Scientist: Which surface of the target, an SCP2 domain-containing protein from an Acidimicrobiales bacterium, does this 79-residue minibinder cover?

The target is: MSPYPFLSPEWIEAAQAIREEYRDQVPPPTIVVRANVVLRDVPFGDGELYGFVDTSDGAMILEPGALDDPEVTITTDYATAHALFVSQDASKLMESFMLGKILITGDVAKVLALSPKVEPDQASLAQEIGERLEAITAG

The starting binder is: NRLEEYRSELDFFFRFEENYGDKLDERLLDLAIRFIRRIRRAIRASDDDDDERRALEALVDRALRIFERARRRRRRRRQ

Structure prediction before any mutation:
């Protein structure tokens, strides 16, 4: 499988297929969040991406588009988002925020749902999924 | 509203420390303390003298106590 640019349409399709493969093994999200994400300076398409995260119905929805009534909106650039994806490190999120690379409006605490803490009994599964996602990601 | 933005930023610092305080090394704590002090200066310089400003002053002082205490603990461990 050839790698794709992070968040390209091909990447999204491949990532969703991976998520479906693990659906029955991953516990449902424990944090309710309705978040819009806006990415700027995207190196493909028209230069912007819009997506949302919604866990209010017991499963994680992560799709292109926008919610009308989000709890939080996160605006950043593609390079920052890509670096956060690669690092999988909540301290990098904090640092990016403090350096002004991420703008957060609304219920700030909900942002932490995007970098959830992994329980020890889920660590090997989380590592496996992360490795699968890295394998489809160019760069 | 600028005061709402400061509240949002302080909420992030409180929640991050609560959930991921162990990920804050001394460098990140220094950065956080400087960021929070900048918020304090902006609040104190505000022309508004309403209840929201006073509540934010209390929150920023509490955030500084939490992060400065955390930095002192990290410095003692490094010693």
């Amino acid at each position: 499988m050839s790698p794709y640019p992070f968040l390209s349409p091909e990447w999204i399709e491949a990532a969703q297929a991976i998520r479906e493969e693990y659906r029955d093994q991953v516990p449902p999200p424990t944090i309710v969040v309705r978040a819009n994400v806006v990415l700027r300076d995207v190196p493909f398409g028209d230069g912007e991406l819009y997506g949302f995260v919604d866990t209010s119905d017991g499963a994680m929805i992560l799709e292109p588009g926008a919610l009308d009534d989000p709890e939080v909106t996160i605006t950043t650039d593609y390079a920052t988002a890509h670096a956060l994806f690669v690092s999988q490190d909540a301290s990098k999120l904090m640092e990016s925020f403090m350096l002004g690379k991420i703008l957060i409006t609304g219920d700030v605490a909900k942002v932490l749902a995007l970098s959830p803490k992994v329980e020890p009994d889920q660590a090997s599964l989380a590592q496996e999924i992360g490795e699968r996602l890295e394998a489809i990601t160019a760069g | 509203n600028r005061l709402e933005e400061y509240r949002s930023e302080l909420d992030f610092f409180f929640r991050f420390e609560e959930n991921y305080g162990d990920k804050l090394d001394e460098r990140l704590l220094d950065l956080a303390i400087r960021f929070i002090r900048r918020i304090r200066r902006a609040i104190r310089a505000s022309d508004d003298d309403d209840d929201e400003r006073r509540a934010l002053e209390a929150l920023v002082d509490r955030a500084l106590r939490i992060f400065e205490r955390a930095r002192r603990r990290r410095r003692r461990r490094r010693q």

Colleague: A largely hydrophobic, mostly helical patch including Met94, Phe97, Met98 and Leu112, along with Glu95 and a loop from Ser115 to Lys117. Every residue we name from 89 upward is the target's. All structures and binding outcomes here are computed, not measured. Each candidate changes the parent, the best design so far.

Scientist: Binder Glu9 touches target Phe97, Leu28 touches Glu95, and Leu31 touches Met98. How does E9R, L28I and L31K together fare against the parent?

Colleague: It is predicted to fare worse. Arg9 only grazes Phe97, Ile28 meets Ser91, Met94 and Glu95, and Lys31 trades Met98 for a salt bridge to Glu95. No single change can be blamed.

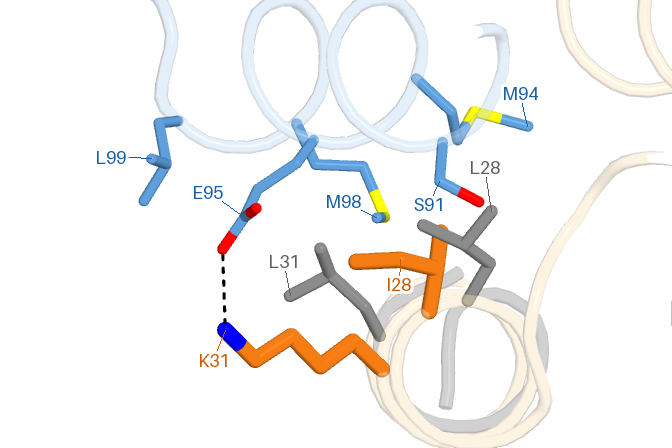
L28I and L31K near target Met94, Glu95 and Met98, with old side chains gray, new ones orange and target residues blue. These views use one predicted model apiece and draw its polar contacts as dashes; some don't hold up in repeat predictions, and the text doesn't count them.

Scientist: Evaluate L28R, replacing the helix 2 leucine against target Glu95: better, worse or equivalent?

Colleague: A far worse binder, as modelled. Arg28 hydrogen-bonds to Ser91 and forms a salt bridge with Glu95, but these probably don't repay the cost of putting a charge beside a hydrophobic patch.

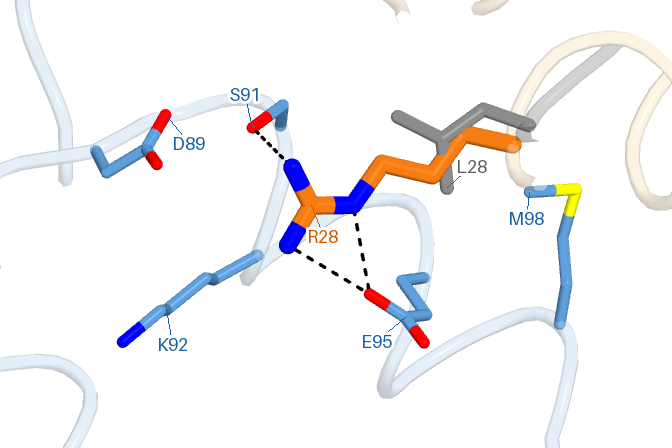
L28R beside target Ser91 and Glu95.

Scientist: Does binding survive L31K alone, where the leucine rests on target Met98?

Colleague: Yes, and it is predicted to improve, so L31K is kept. Lys31 retains Met98 and pairs with Glu95, lysine apparently supplying both a hydrocarbon stem and a charged tip. That points to E9R, L28I or the combination for the earlier loss.

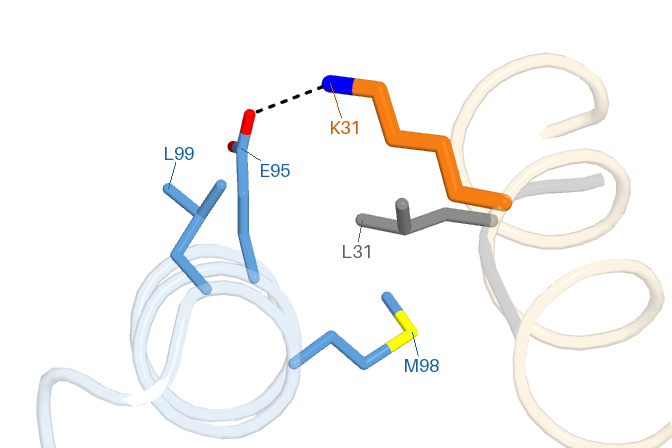
L31K with target Glu95, Met98 and Leu99.

Scientist: Binder Phe16 and Tyr20 share target Ala90 and Leu112, while Phe16 and Leu28 share Met94. Is binding gained or reduced with F16V, Y20W and L28Y?

Colleague: Greatly reduced, in the prediction, and the binder has no reliable placement. Shrinking one side chain while enlarging two may spoil the fit.

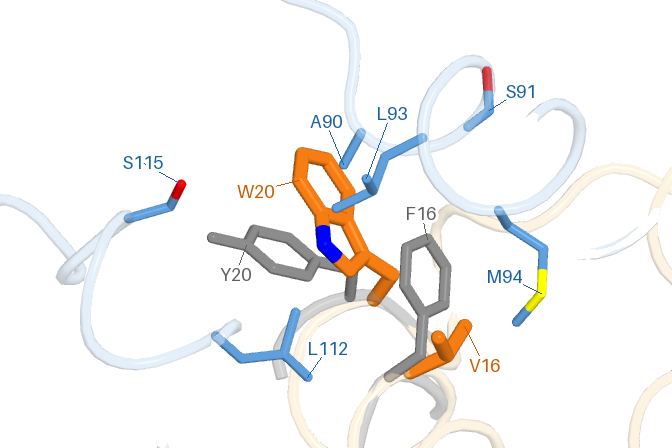
Y20W and F16V, overlaid on the parent's pose, near target Ala90, Met94 and Leu112.

Scientist: How does E9R with L28K fare? Glu9 lies on target Phe97, and Leu28 on Ser91, Met94 and Glu95.

Colleague: Far worse, by prediction. Arg9 keeps Phe97, but Lys28 holds only Ser91, with a hydrogen bond. Given L28R, a positive charge at 28 is the likelier culprit.

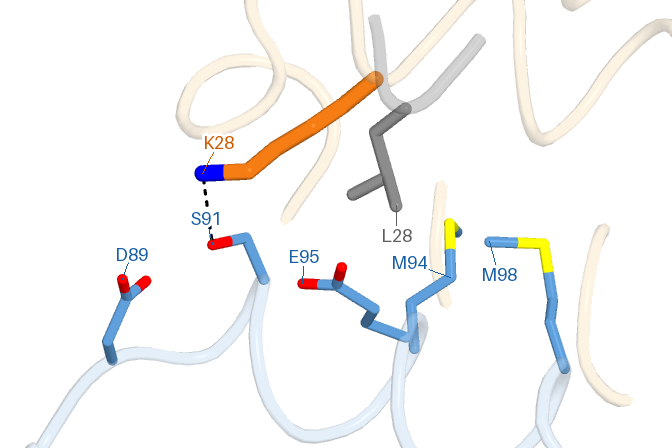
L28K near target Ser91, Met94 and Glu95.

Scientist: Evaluate F13Y, on a helix 1 ring that touches target Met94 and Met98.

Colleague: A much worse predicted binder. Tyr13 keeps both methionines and adds Phe97, so the contacts don't explain it. Perhaps the hydroxyl gives up water without finding a partner.

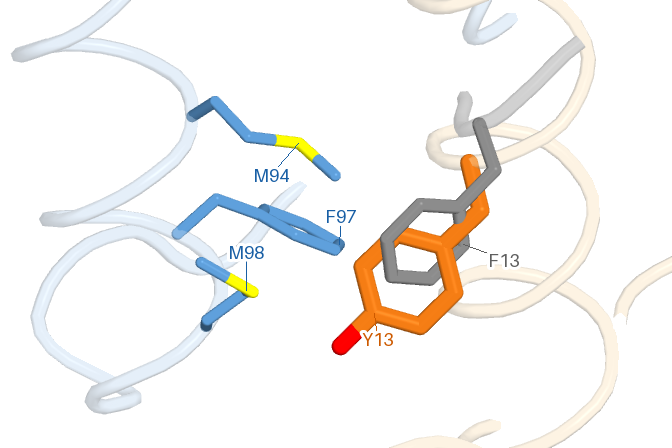
F13Y among target Met94, Phe97 and Met98.

Scientist: Binder Phe12 spans target Met94, Phe97, Ile104 and Val108. Does binding survive F12T intact?

Colleague: No, it is predicted to weaken sharply, with no dependable bound arrangement. Small, polar threonine probably cannot fill the hydrophobic space that the ring occupies.

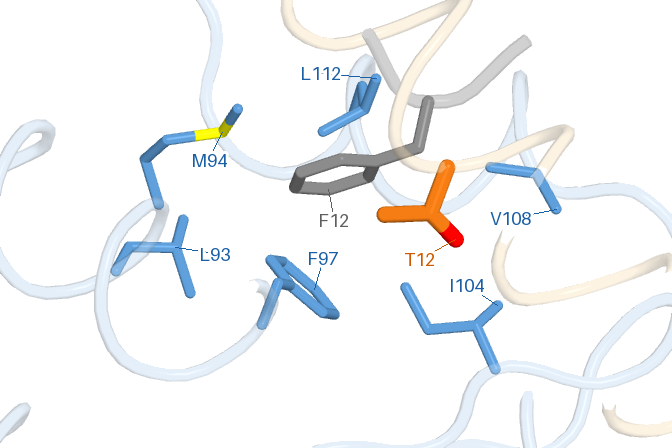
F12T with target Met94, Phe97, Ile104 and Val108.

Scientist: Is binding gained or reduced with E9I, K23P and L28Y? Glu9 meets target Phe97, Lys23 skims Ala90 and Ser91, and Leu28 covers Ser91, Met94 and Glu95.

Colleague: Computed binding is greatly reduced, and the docking is uncertain. Proline could disturb the end of helix 1, or tyrosine could crowd position 28.

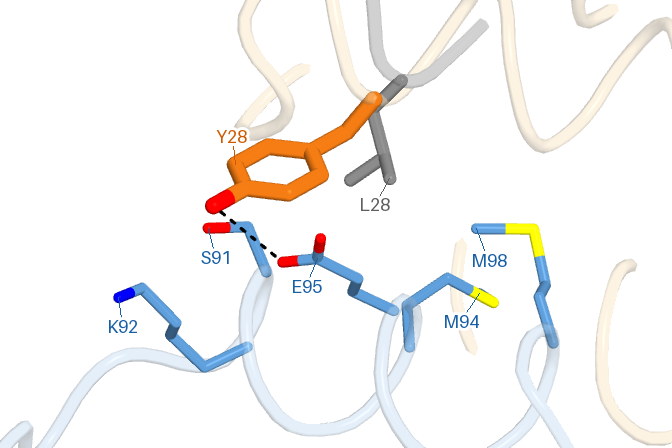
L28Y beside target Ser91, Met94 and Glu95.

Scientist: How does the candidate with E9K, D22E and D51A fare? Of these residues, only Glu9 steadily touches the target, at Phe97.

Colleague: About equally in the prediction, so the parent stays. Lys9 still meets Phe97, Glu22 gains a salt bridge to Lys117, and Ala51 makes no lasting contact. Position 9 seems to tolerate either charge.

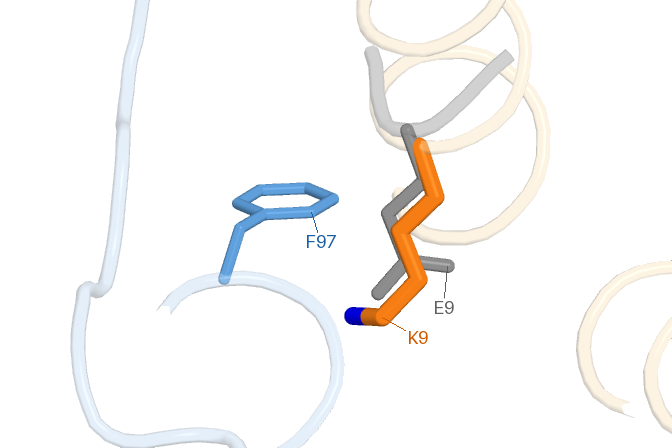
E9K beside target Phe97.

Scientist: Evaluate L24A, in a binder loop where the leucine touches target Met94.

Colleague: A far worse binder, as computed. Ala24 loses its hold on the target, and binder Phe16 loses Leu112. The leucine may both cover Met94 and brace neighbouring side chains.

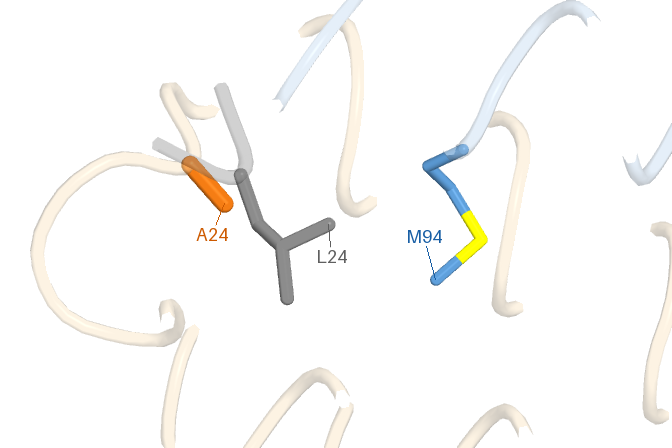
L24A beside target Met94.

Scientist: Does binding survive F16L with K23H? Phe16 sits against target Ala90, Met94 and Leu112, while Lys23 brushes Ala90 and Ser91.

Colleague: No, predicted binding falls steeply, and no convincing complex emerges. Both candidates replacing Phe16 end this way, suggesting its ring matters, though neither isolates it.

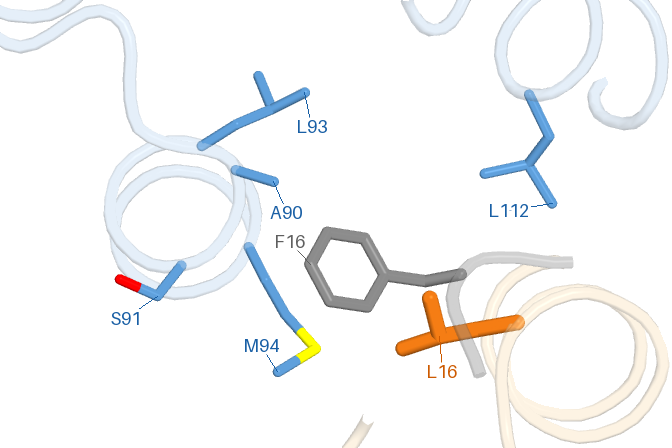
F16L among target Ala90, Met94 and Leu112.

Scientist: Binder Asn19 grazes target Leu112 and Lys117. Tyr20 touches Ala90 and Leu112 and hydrogen-bonds to the Ser115 backbone. Is binding gained or reduced with N19R and Y20F?

Colleague: Gained, by prediction, and both are kept. Arg19 hydrogen-bonds to the backbones of Leu112 and Ser115 and makes a backbone hydrogen bond with Lys117. Phe20 lies against Ala90, Ser115, Pro116 and Lys117, and binder Phe12 gains Leu112. The long arginine plausibly takes over the polar role while the ring covers the loop, but the credit can't be divided.

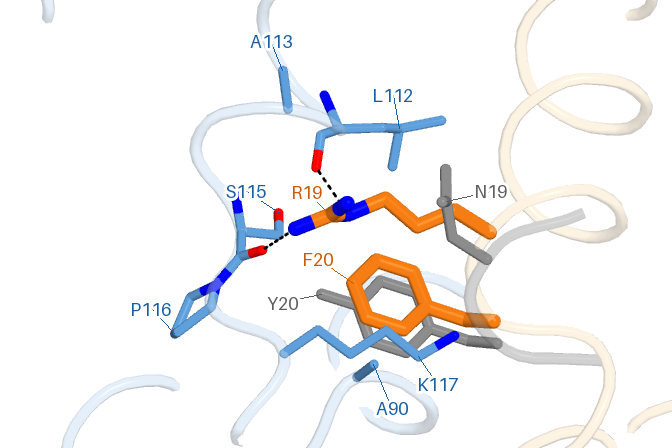
Y20F and N19R near target Leu112, Ser115, Pro116 and Lys117.

Scientist: How do F20G, L28M and F35Y fare together? Phe20 covers that loop, Leu28 meets target Ser91, Met94, Glu95 and Met98, and Phe35 touches Met98.

Colleague: Far worse, as modelled. Tyr35 keeps Met98, but Gly20 has no steady contact, Met28 and Lys31 lose Met98, and binder Arg27 loses its bridge to Glu95. Removing the ring at 20 is one plausible cause.

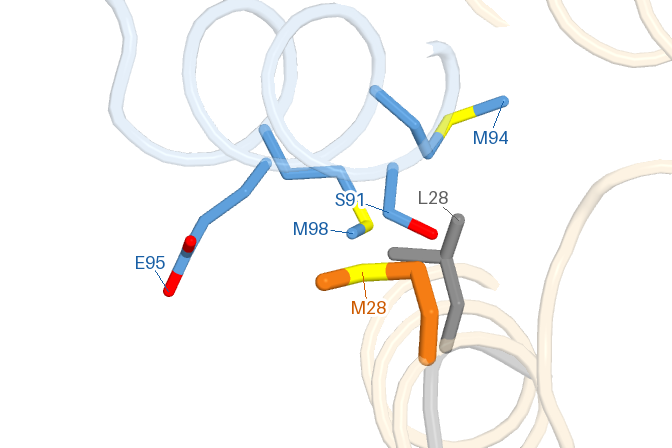
L28M with target Ser91, Met94, Glu95 and Met98.

Scientist: Evaluate E9A, D11P and A32G. Glu9 rests on target Phe97, Asp11 just reaches Val108, and Ala32 grazes Met98.

Colleague: A much worse predicted binder. Ala9 keeps Phe97, Pro11 loses touch, and Gly32 skims Met94 and Met98. Binder Arg15 and Arg19 stop packing against Leu112. Proline and glycine both tend to destabilise helices, which may be the reason.

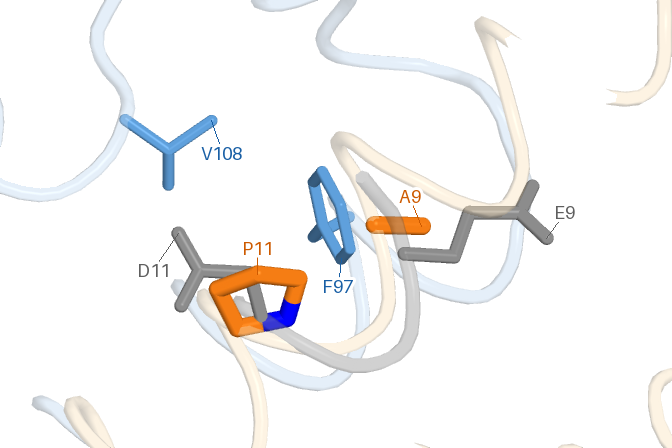
E9A and D11P near target Phe97 and Val108.

Scientist: Does binding survive S8T, F67Y and R73E intact? Ser8 brushes target Ile104 and Val108, while Phe67 and Arg73, on helix 3, have no steady target contact.

Colleague: Yes, and it is predicted to improve, so all three are kept. Tyr67 now meets Met94, Thr8 keeps the same light touch, and Glu73 stays off the target. Extra cover for Met94 might help, but no change is isolated.

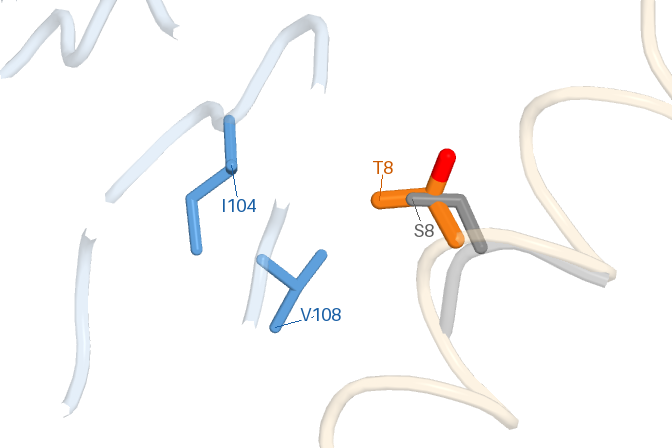
S8T near target Ile104 and Val108.

Scientist: Is binding gained or reduced with R15Q and K23R? Arg15 lies on target Ala109 and Leu112, and Lys23 skims Ala90 and Ser91.

Colleague: Neither; predicted binding is about unchanged, and the parent stays. Gln15 adds Val108, and Arg23 gains a salt bridge to Asp89 and a backbone hydrogen bond with Ser91. Binder Lys31 loses Met98, possibly offsetting them.

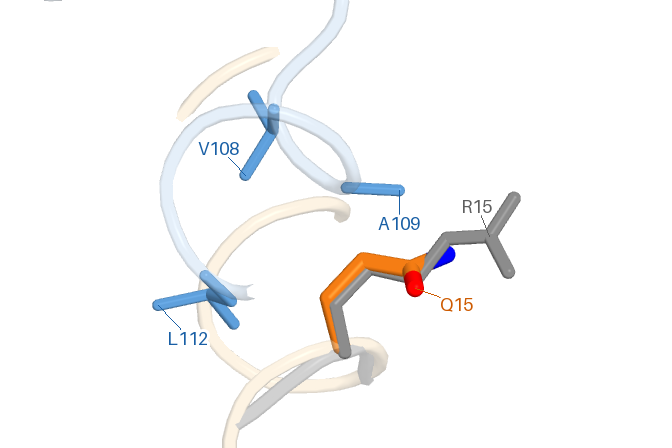
R15Q with target Val108, Ala109 and Leu112.

Scientist: How does F20Y with Y67R fare? Phe20 touches target Ala90, Ser115 and Lys117, and Tyr67 touches Met94.

Colleague: Far worse, by prediction. Tyr20 keeps only Ala90, Arg67 leaves Met94, and binder Arg19 loses its backbone bond with Lys117. Losses at either site could be responsible.

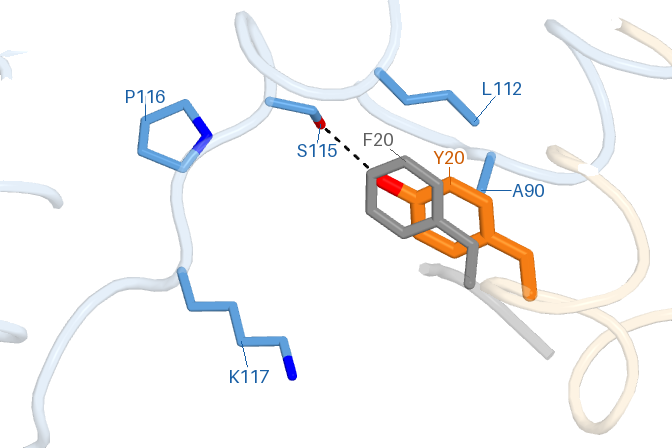
F20Y near target Ala90, Ser115 and Lys117.

Scientist: Which design is best overall?

Colleague: The one carrying S8T, N19R, Y20F, L31K, F67Y and R73E. It is predicted to bind far better than the start, with a confidently modelled interface.

Its sequence is: NRLEEYRTELDFFFRFEERFGDKLDERLLDKAIRFIRRIRRAIRASDDDDDERRALEALVDRALRIYERARRERRRRRQ

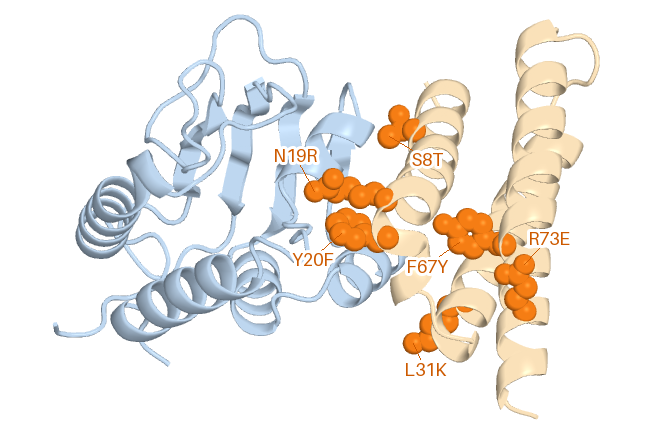
The final complex, with the target pale blue, the binder pale orange and side chains that differ from the start as orange spheres.

Scientist: So what does this target want from a binder?

Colleague: The predictions favor phenylalanines at binder positions 12, 13 and 16 over the hydrophobic patch around target Met94, supported by leucines at 24 and 28, with Phe35 on Met98 and Tyr67 on Met94. Single changes back the choices at 12, 13, 24 and 28; the rest are less certain. At the margins they favor long positive side chains that also pack: Lys31 by Glu95, and Arg19 bonding to the target's backbone while Phe20 covers its loop.

They disfavor shrinking the central hydrophobic residues, a hydroxyl at 13, a positive charge at 28, and probably proline or glycine within helices. A new salt bridge does not by itself promise better predicted binding; the one that clearly helps comes with its hydrophobic contact preserved.